Fitting a minibinder to a peroxiredoxin

How does a small helical protein grip a surface that mixes charged side chains, exposed backbone and nonpolar patches? Charges and backbone groups need partners to replace the water they lose, while nonpolar patches need a close fit. That is the problem posed by this site on a peroxiredoxin, an enzyme that reduces peroxides. The structures here are models, and every binding effect is predicted from them, not measured.

The target sequence: METTSNATTGGTRLPRLNEPAPDFEATTTHGVIRLADYAGGWLVLFSHPADFTPVCTTEFLAFAAIYPELQRRHTELLGLSIDSVSSHIAWVRNIEEKTSVTIPFPIIADLDRAVATAYGMVMPGESTTETSRCVFVIDPIGRVRAMVYYPLTTGRNTEEIVRLVDALQMVDARQVATPANWRPGDKVIIPTPATVEVAAERMSEEYASRTEGFERVDWYLCKKSVEAV

The starting binder, which is the first working design: MTDEEKAEEALRTVEALLKRVIEIDPDDDVEEARRIKKILRDAKRRLEKYAADPNRGSPEARHRLQNKLRAVKRMHRYAEGFFARN

What does p.Glu15Leu do, given that Glu15 in the binder's first helix forms a salt bridge with target Arg34? The mutant is predicted to bind better and becomes the working design. Leu15 only grazes target Ala39, so the contacts do not explain the gain.

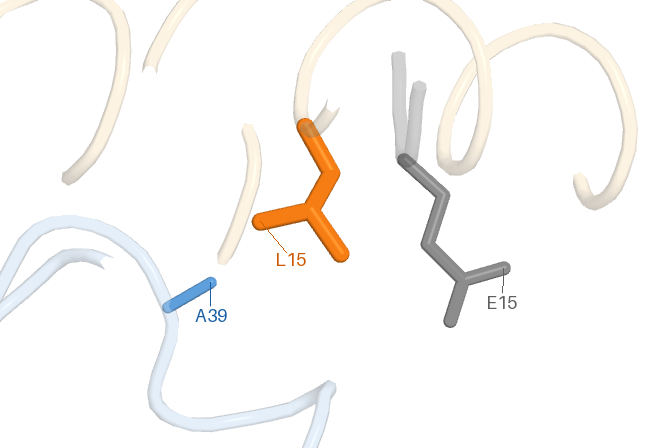
The p.Glu15Leu mutation near target Ala39, with the old side chain gray, the new one orange and target residues blue. Here and below, any dashes link polar atoms that lie close in one sampled model; only those that persist from model to model count as bonds in the text.

In the binder's third helix, Asn67 hydrogen-bonds to target Asp37 and the Val32 backbone, and Ala71 rests against Asp37. How does p.Asn67Arg/p.Ala71Ser fare? The calculation disfavors it. Arg67 and Ser71 reach the backbone of target His30 and Ala36, respectively, but Asn67's hydrogen bonds disappear, as does binder His63's hold on target Gly31 and Val32. The new bonds may be poor substitutes, though neither mutation can be singled out.

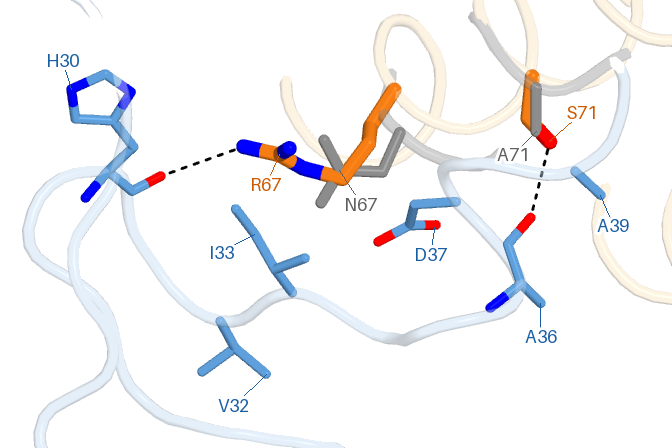
The p.Asn67Arg/p.Ala71Ser mutations with target His30, Val32, Ile33, Ala36 and Asp37.

What if p.Asn67Met alone replaces that hydrogen-bonding amide? Binding is predicted to be weaker. Methionine lies against target Ile33 and Asp37 without hydrogen bonds, and binder His63 loses its bond to Val32. Packing apparently cannot replace a polar partner here.

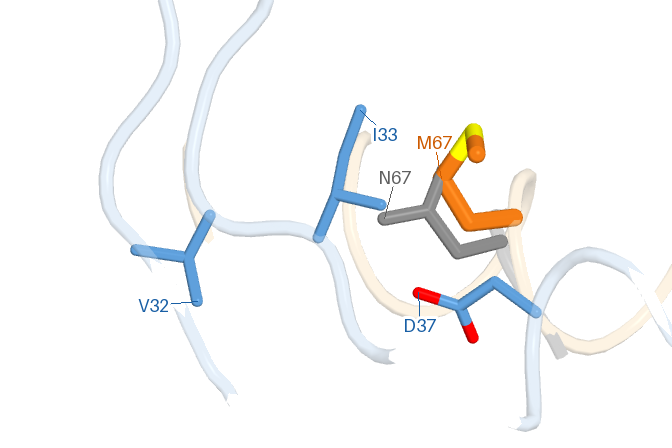
The p.Asn67Met mutation with target Val32, Ile33 and Asp37.

Binder Leu18, in the first helix, leans on target Ile141. What follows from p.Leu18Asp? The mutant is predicted to bind far worse, and no reliable placement emerges. A carboxylate is probably costly to bury against a hydrocarbon side chain.

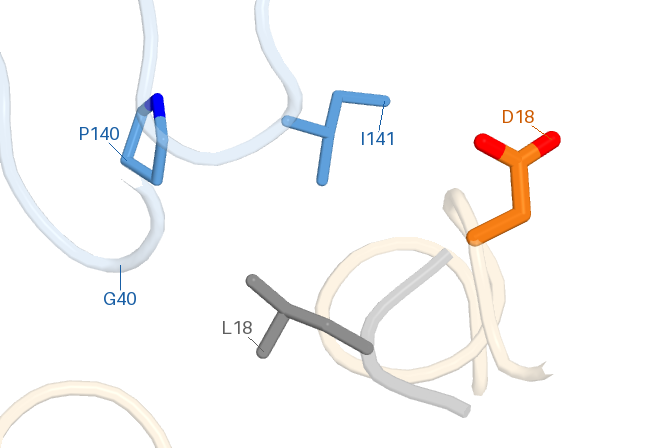
The p.Leu18Asp mutation, overlaid on the earlier pose, with target Gly40, Pro140 and Ile141.

And p.His63Trp, where the binder's third-helix histidine touches target Gly31 and hydrogen-bonds to the backbone of His30 and Val32? The calculation strongly disfavors it and leaves the docking uncertain. The fused rings of tryptophan may fit poorly against this backbone.

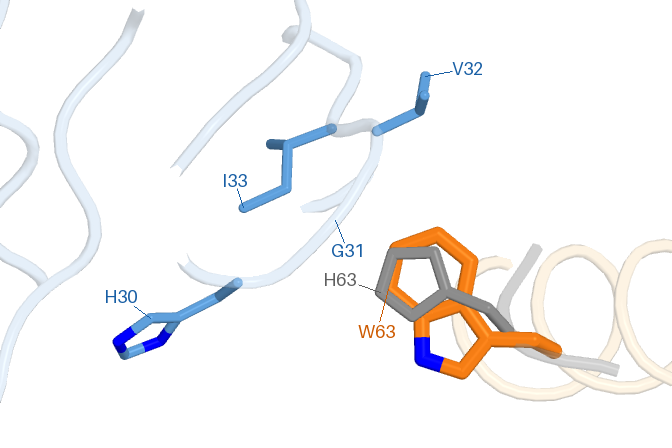
The p.His63Trp mutation with target His30, Gly31, Val32 and Ile33.

What happens when p.Ala71Ile enlarges the binder's methyl group beside target Asp37? Much weaker binding is predicted, without a dependable pose. A branched side chain likely holds the helix away from the target.

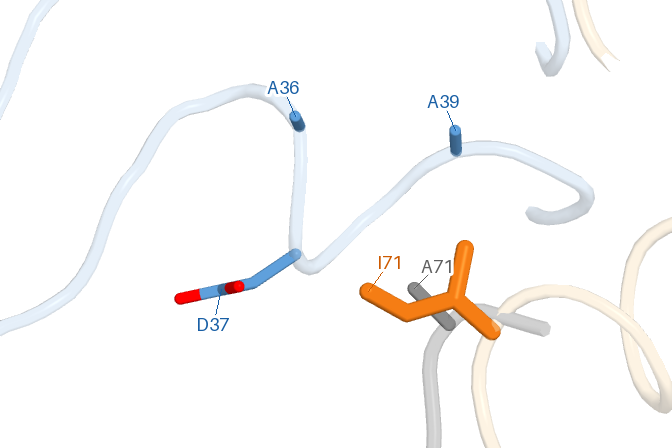
The p.Ala71Ile mutation with target Ala36, Asp37 and Ala39.

In the binder's third helix, Lys68 sits near the like charge of target Arg34, while Glu80 makes no lasting contact. How does p.Lys68Val/p.Glu80Lys compare? The pair is favored by the calculation and joins the working design. Val68 brushes target Asp37, and Lys80 stays free. Binder Leu11 gains target Ala36, though Asn67 loses its bond to Asp37. Relief of repulsion is plausible but uncertain, since binder Arg64 now meets target Arg34 and the mutations come together.

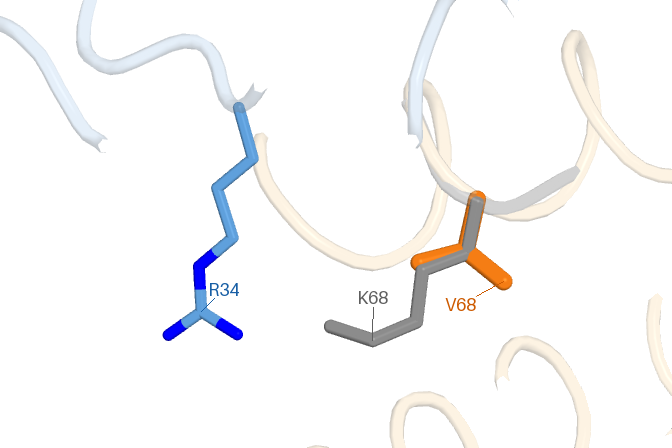
The p.Lys68Val mutation with target Arg34.

Binder Arg74, in the third helix, hydrogen-bonds to the backbone of target Asp37 and lies over Gly40. What comes of p.Arg74His? The mutant is predicted to bind far more weakly. The ring touches target Gly40, Gly41 and His74, but the backbone bond is gone, and binder Leu11 and Lys19 lose their contacts. Histidine probably lacks the necessary reach.

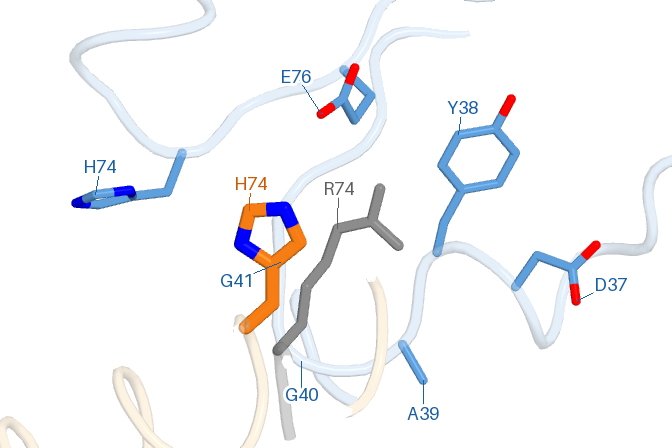
The p.Arg74His mutation with target Asp37, Gly40, Gly41, His74 and Glu76.

What about p.Glu8Arg, which reverses a first-helix charge paired with target Arg34? This mutant is predicted to bind far better and becomes the working design. Arg8 has no steady partner, but the binder shifts. Its Leu11, Leu18 and Lys19 release the target, while in its second helix Glu32 and Arg35 settle on target Ile141, with Arg35 also meeting Pro20. Losing the salt bridge may free the binder to adopt a better fit.

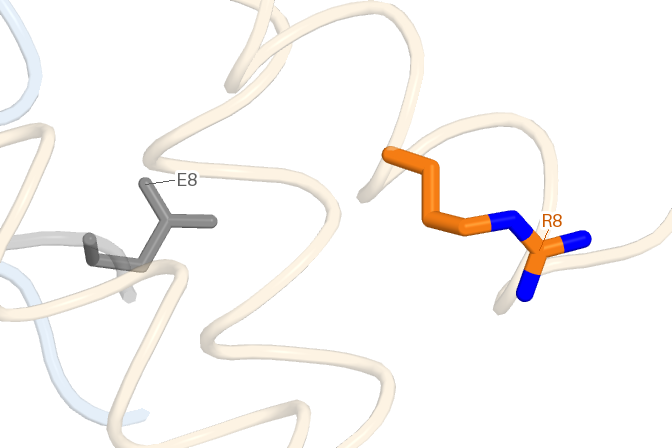
The p.Glu8Arg mutation, with the old binder overlaid on the new pose and no target residue close enough to draw.

Binder Asp42, in the second helix, now pairs with target Arg34, and binder Val68 skims Asp37. What does p.Asp42Ser/p.Val68Leu change? Predicted binding is about the same, so the working design stays. Ser42 finds no partner, Leu68 remains peripheral, and binder Glu32 and Arg46 lose packing contacts. The salt bridge seems dispensable, unless leucine compensates.

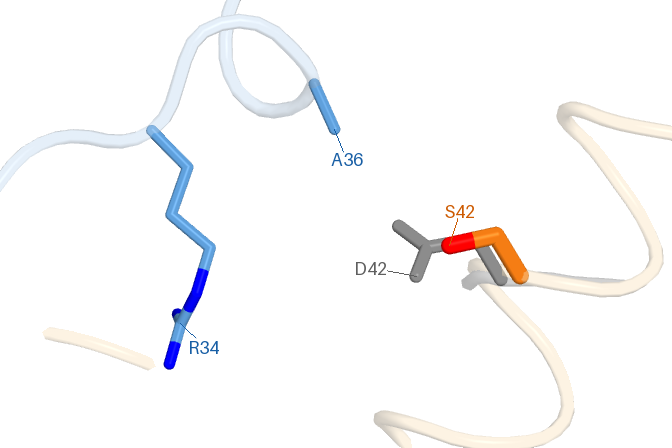
The p.Asp42Ser mutation with target Arg34 and Ala36.

In the same binder helix, Arg35 lies against target Pro20, Ile141 and Arg143, and Ile39 against target Ala39 and Ile141. Where does p.Arg35Val/p.Ile39Pro lead? It is heavily disfavored by the calculation. Val35 keeps only Ile141 and Pro39 only Ala39. Binder Glu31 gains a salt bridge to target Arg143, but binder Glu32 and Met75 lose contacts. Reduced packing, helix distortion by proline, or both could be responsible.

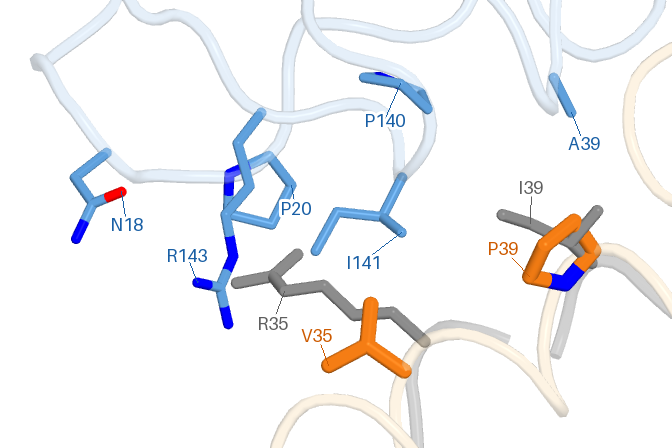
The p.Arg35Val/p.Ile39Pro mutations with target Pro20, Ala39, Ile141 and Arg143.

Binder His63 now touches target Gly31 and bonds to the Val32 backbone. How does p.His63Tyr perform? The calculation finds little difference, and histidine stays. Tyrosine bonds to the backbone of target His30 and contacts His30, Gly31 and Ile33. A single polar ring may fit where tryptophan does not, although tryptophan was tried in an earlier design.

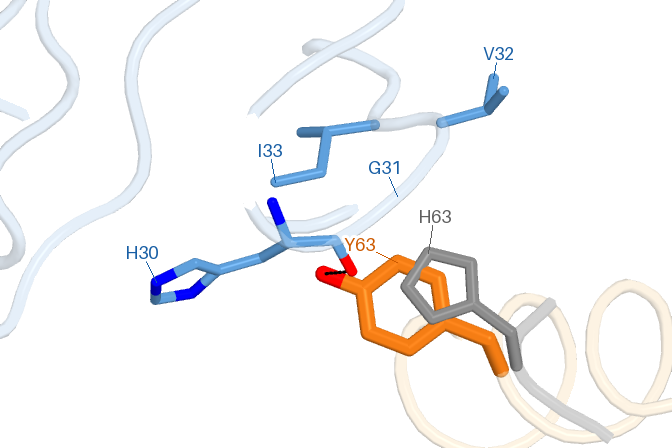
The p.His63Tyr mutation with target His30, Gly31, Val32 and Ile33.

What of p.Ile39Leu/p.Arg74Lys? Binder Ile39 covers target Ala39 and Ile141, while binder Arg74 engages target Gly40, the Asp37 backbone and, through a salt bridge, Glu76. The mutant is predicted to bind much worse and has no trustworthy pose. Lysine keeps the charge but lacks arginine's broad hydrogen-bonding head, and leucine branches differently from isoleucine. Either could matter.

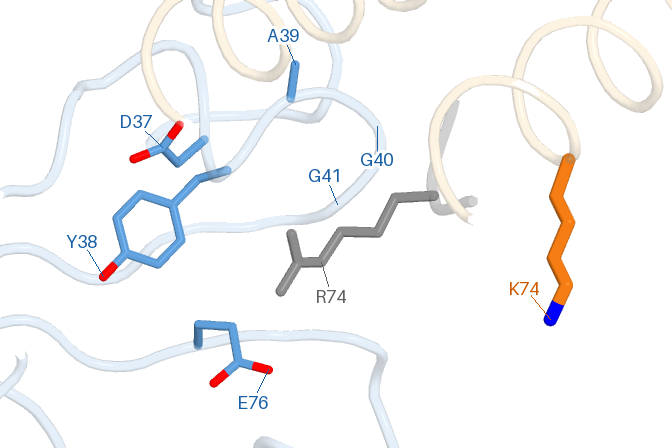
The p.Arg74Lys mutation, overlaid on the earlier pose, with target Asp37, Gly40 and Glu76.

What does p.Arg74Glu alone do to that arrangement around target Asp37, Gly40 and Glu76? It is predicted to weaken binding. Only the Gly40 contact survives, and binder Arg35 and Arg46 lose some packing. Glutamate cannot donate the backbone hydrogen bond and likely repels target Glu76.

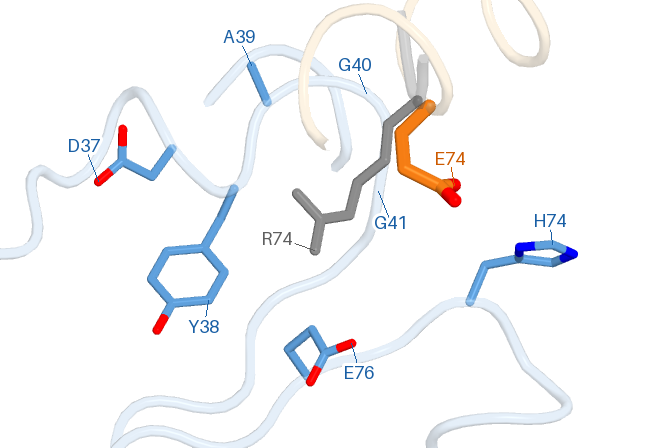
The p.Arg74Glu mutation with target Asp37, Gly40 and Glu76.

Binder Thr13 and His76, in the first and third helices, have no steady target contacts. What is the effect of p.Thr13Ile/p.His76Glu? Predicted binding is essentially unchanged, and the pair is not kept. Neither new side chain engages the target, which probably explains the indifference.

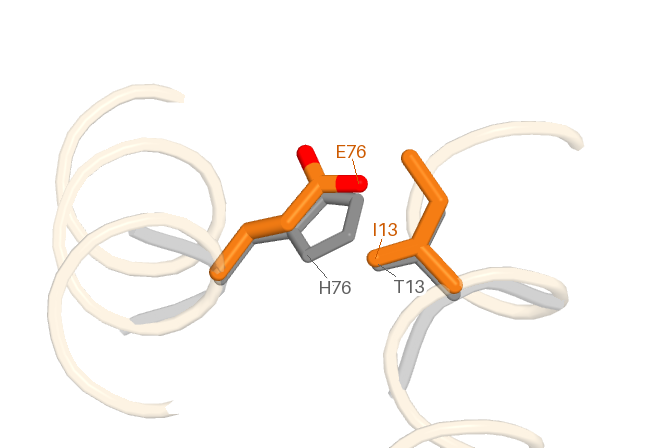
The p.Thr13Ile/p.His76Glu mutations, with no target residue close enough to draw.

How does p.Val68Ser/p.Arg74Glu turn out, replacing both the binder valine that brushes target Asp37 and the arginine that spans Asp37, Gly40 and Glu76? The calculation disfavors it sharply and cannot place it with confidence. Since p.Arg74Glu alone costs less, serine appears to add a penalty, perhaps because it supports a helix poorly.

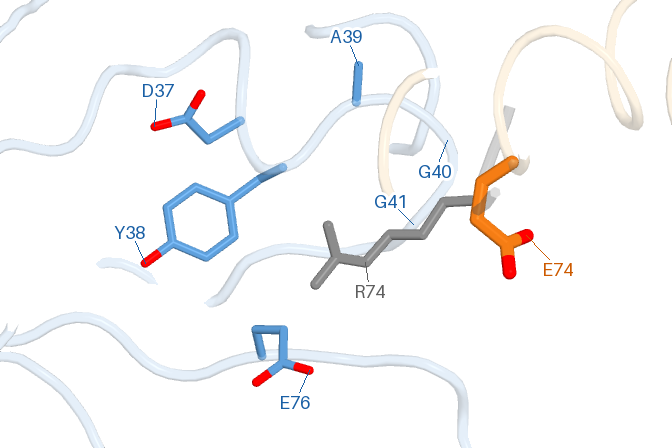
The p.Arg74Glu mutation in the double mutant, overlaid on the earlier pose, with target Asp37, Gly40 and Glu76.

The best design therefore carries p.Glu8Arg/p.Glu15Leu/p.Lys68Val/p.Glu80Lys. It is predicted to bind far better than the starting binder, with a confidently modeled interface.

Its sequence: MTDEEKAREALRTVLALLKRVIEIDPDDDVEEARRIKKILRDAKRRLEKYAADPNRGSPEARHRLQNVLRAVKRMHRYAKGFFARN

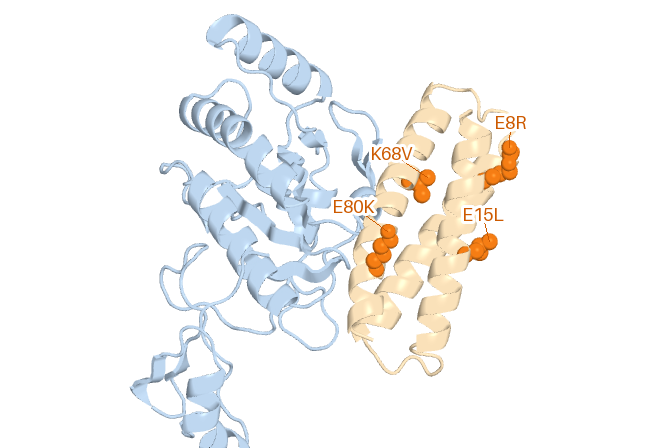
The final complex, with the target pale blue, the binder pale orange and the side chains that differ from the start as orange spheres.

So what does this target want? The predictions favor polar partners for its exposed backbone and acids: binder Asn67 at Val32 and Asp37, binder Arg74 at Asp37 and Glu76, and histidine or tyrosine at binder position 63 beside Gly31. Binder position 71 should stay small. Around target Pro20, Ala39, Gly40, Pro140 and Ile141, the favored model uses long or nonpolar side chains, namely binder Arg35, Ile39, Met75 and Tyr78, though none is tested alone.

The predictions argue against tryptophan at binder position 63, methionine at 67, isoleucine at 71, the tested replacements for Arg74, and aspartate at 18 while it faces target Ile141. Nor do they reward every salt bridge: replacing binder Glu15 and Glu8, each once paired with target Arg34, improves predicted binding.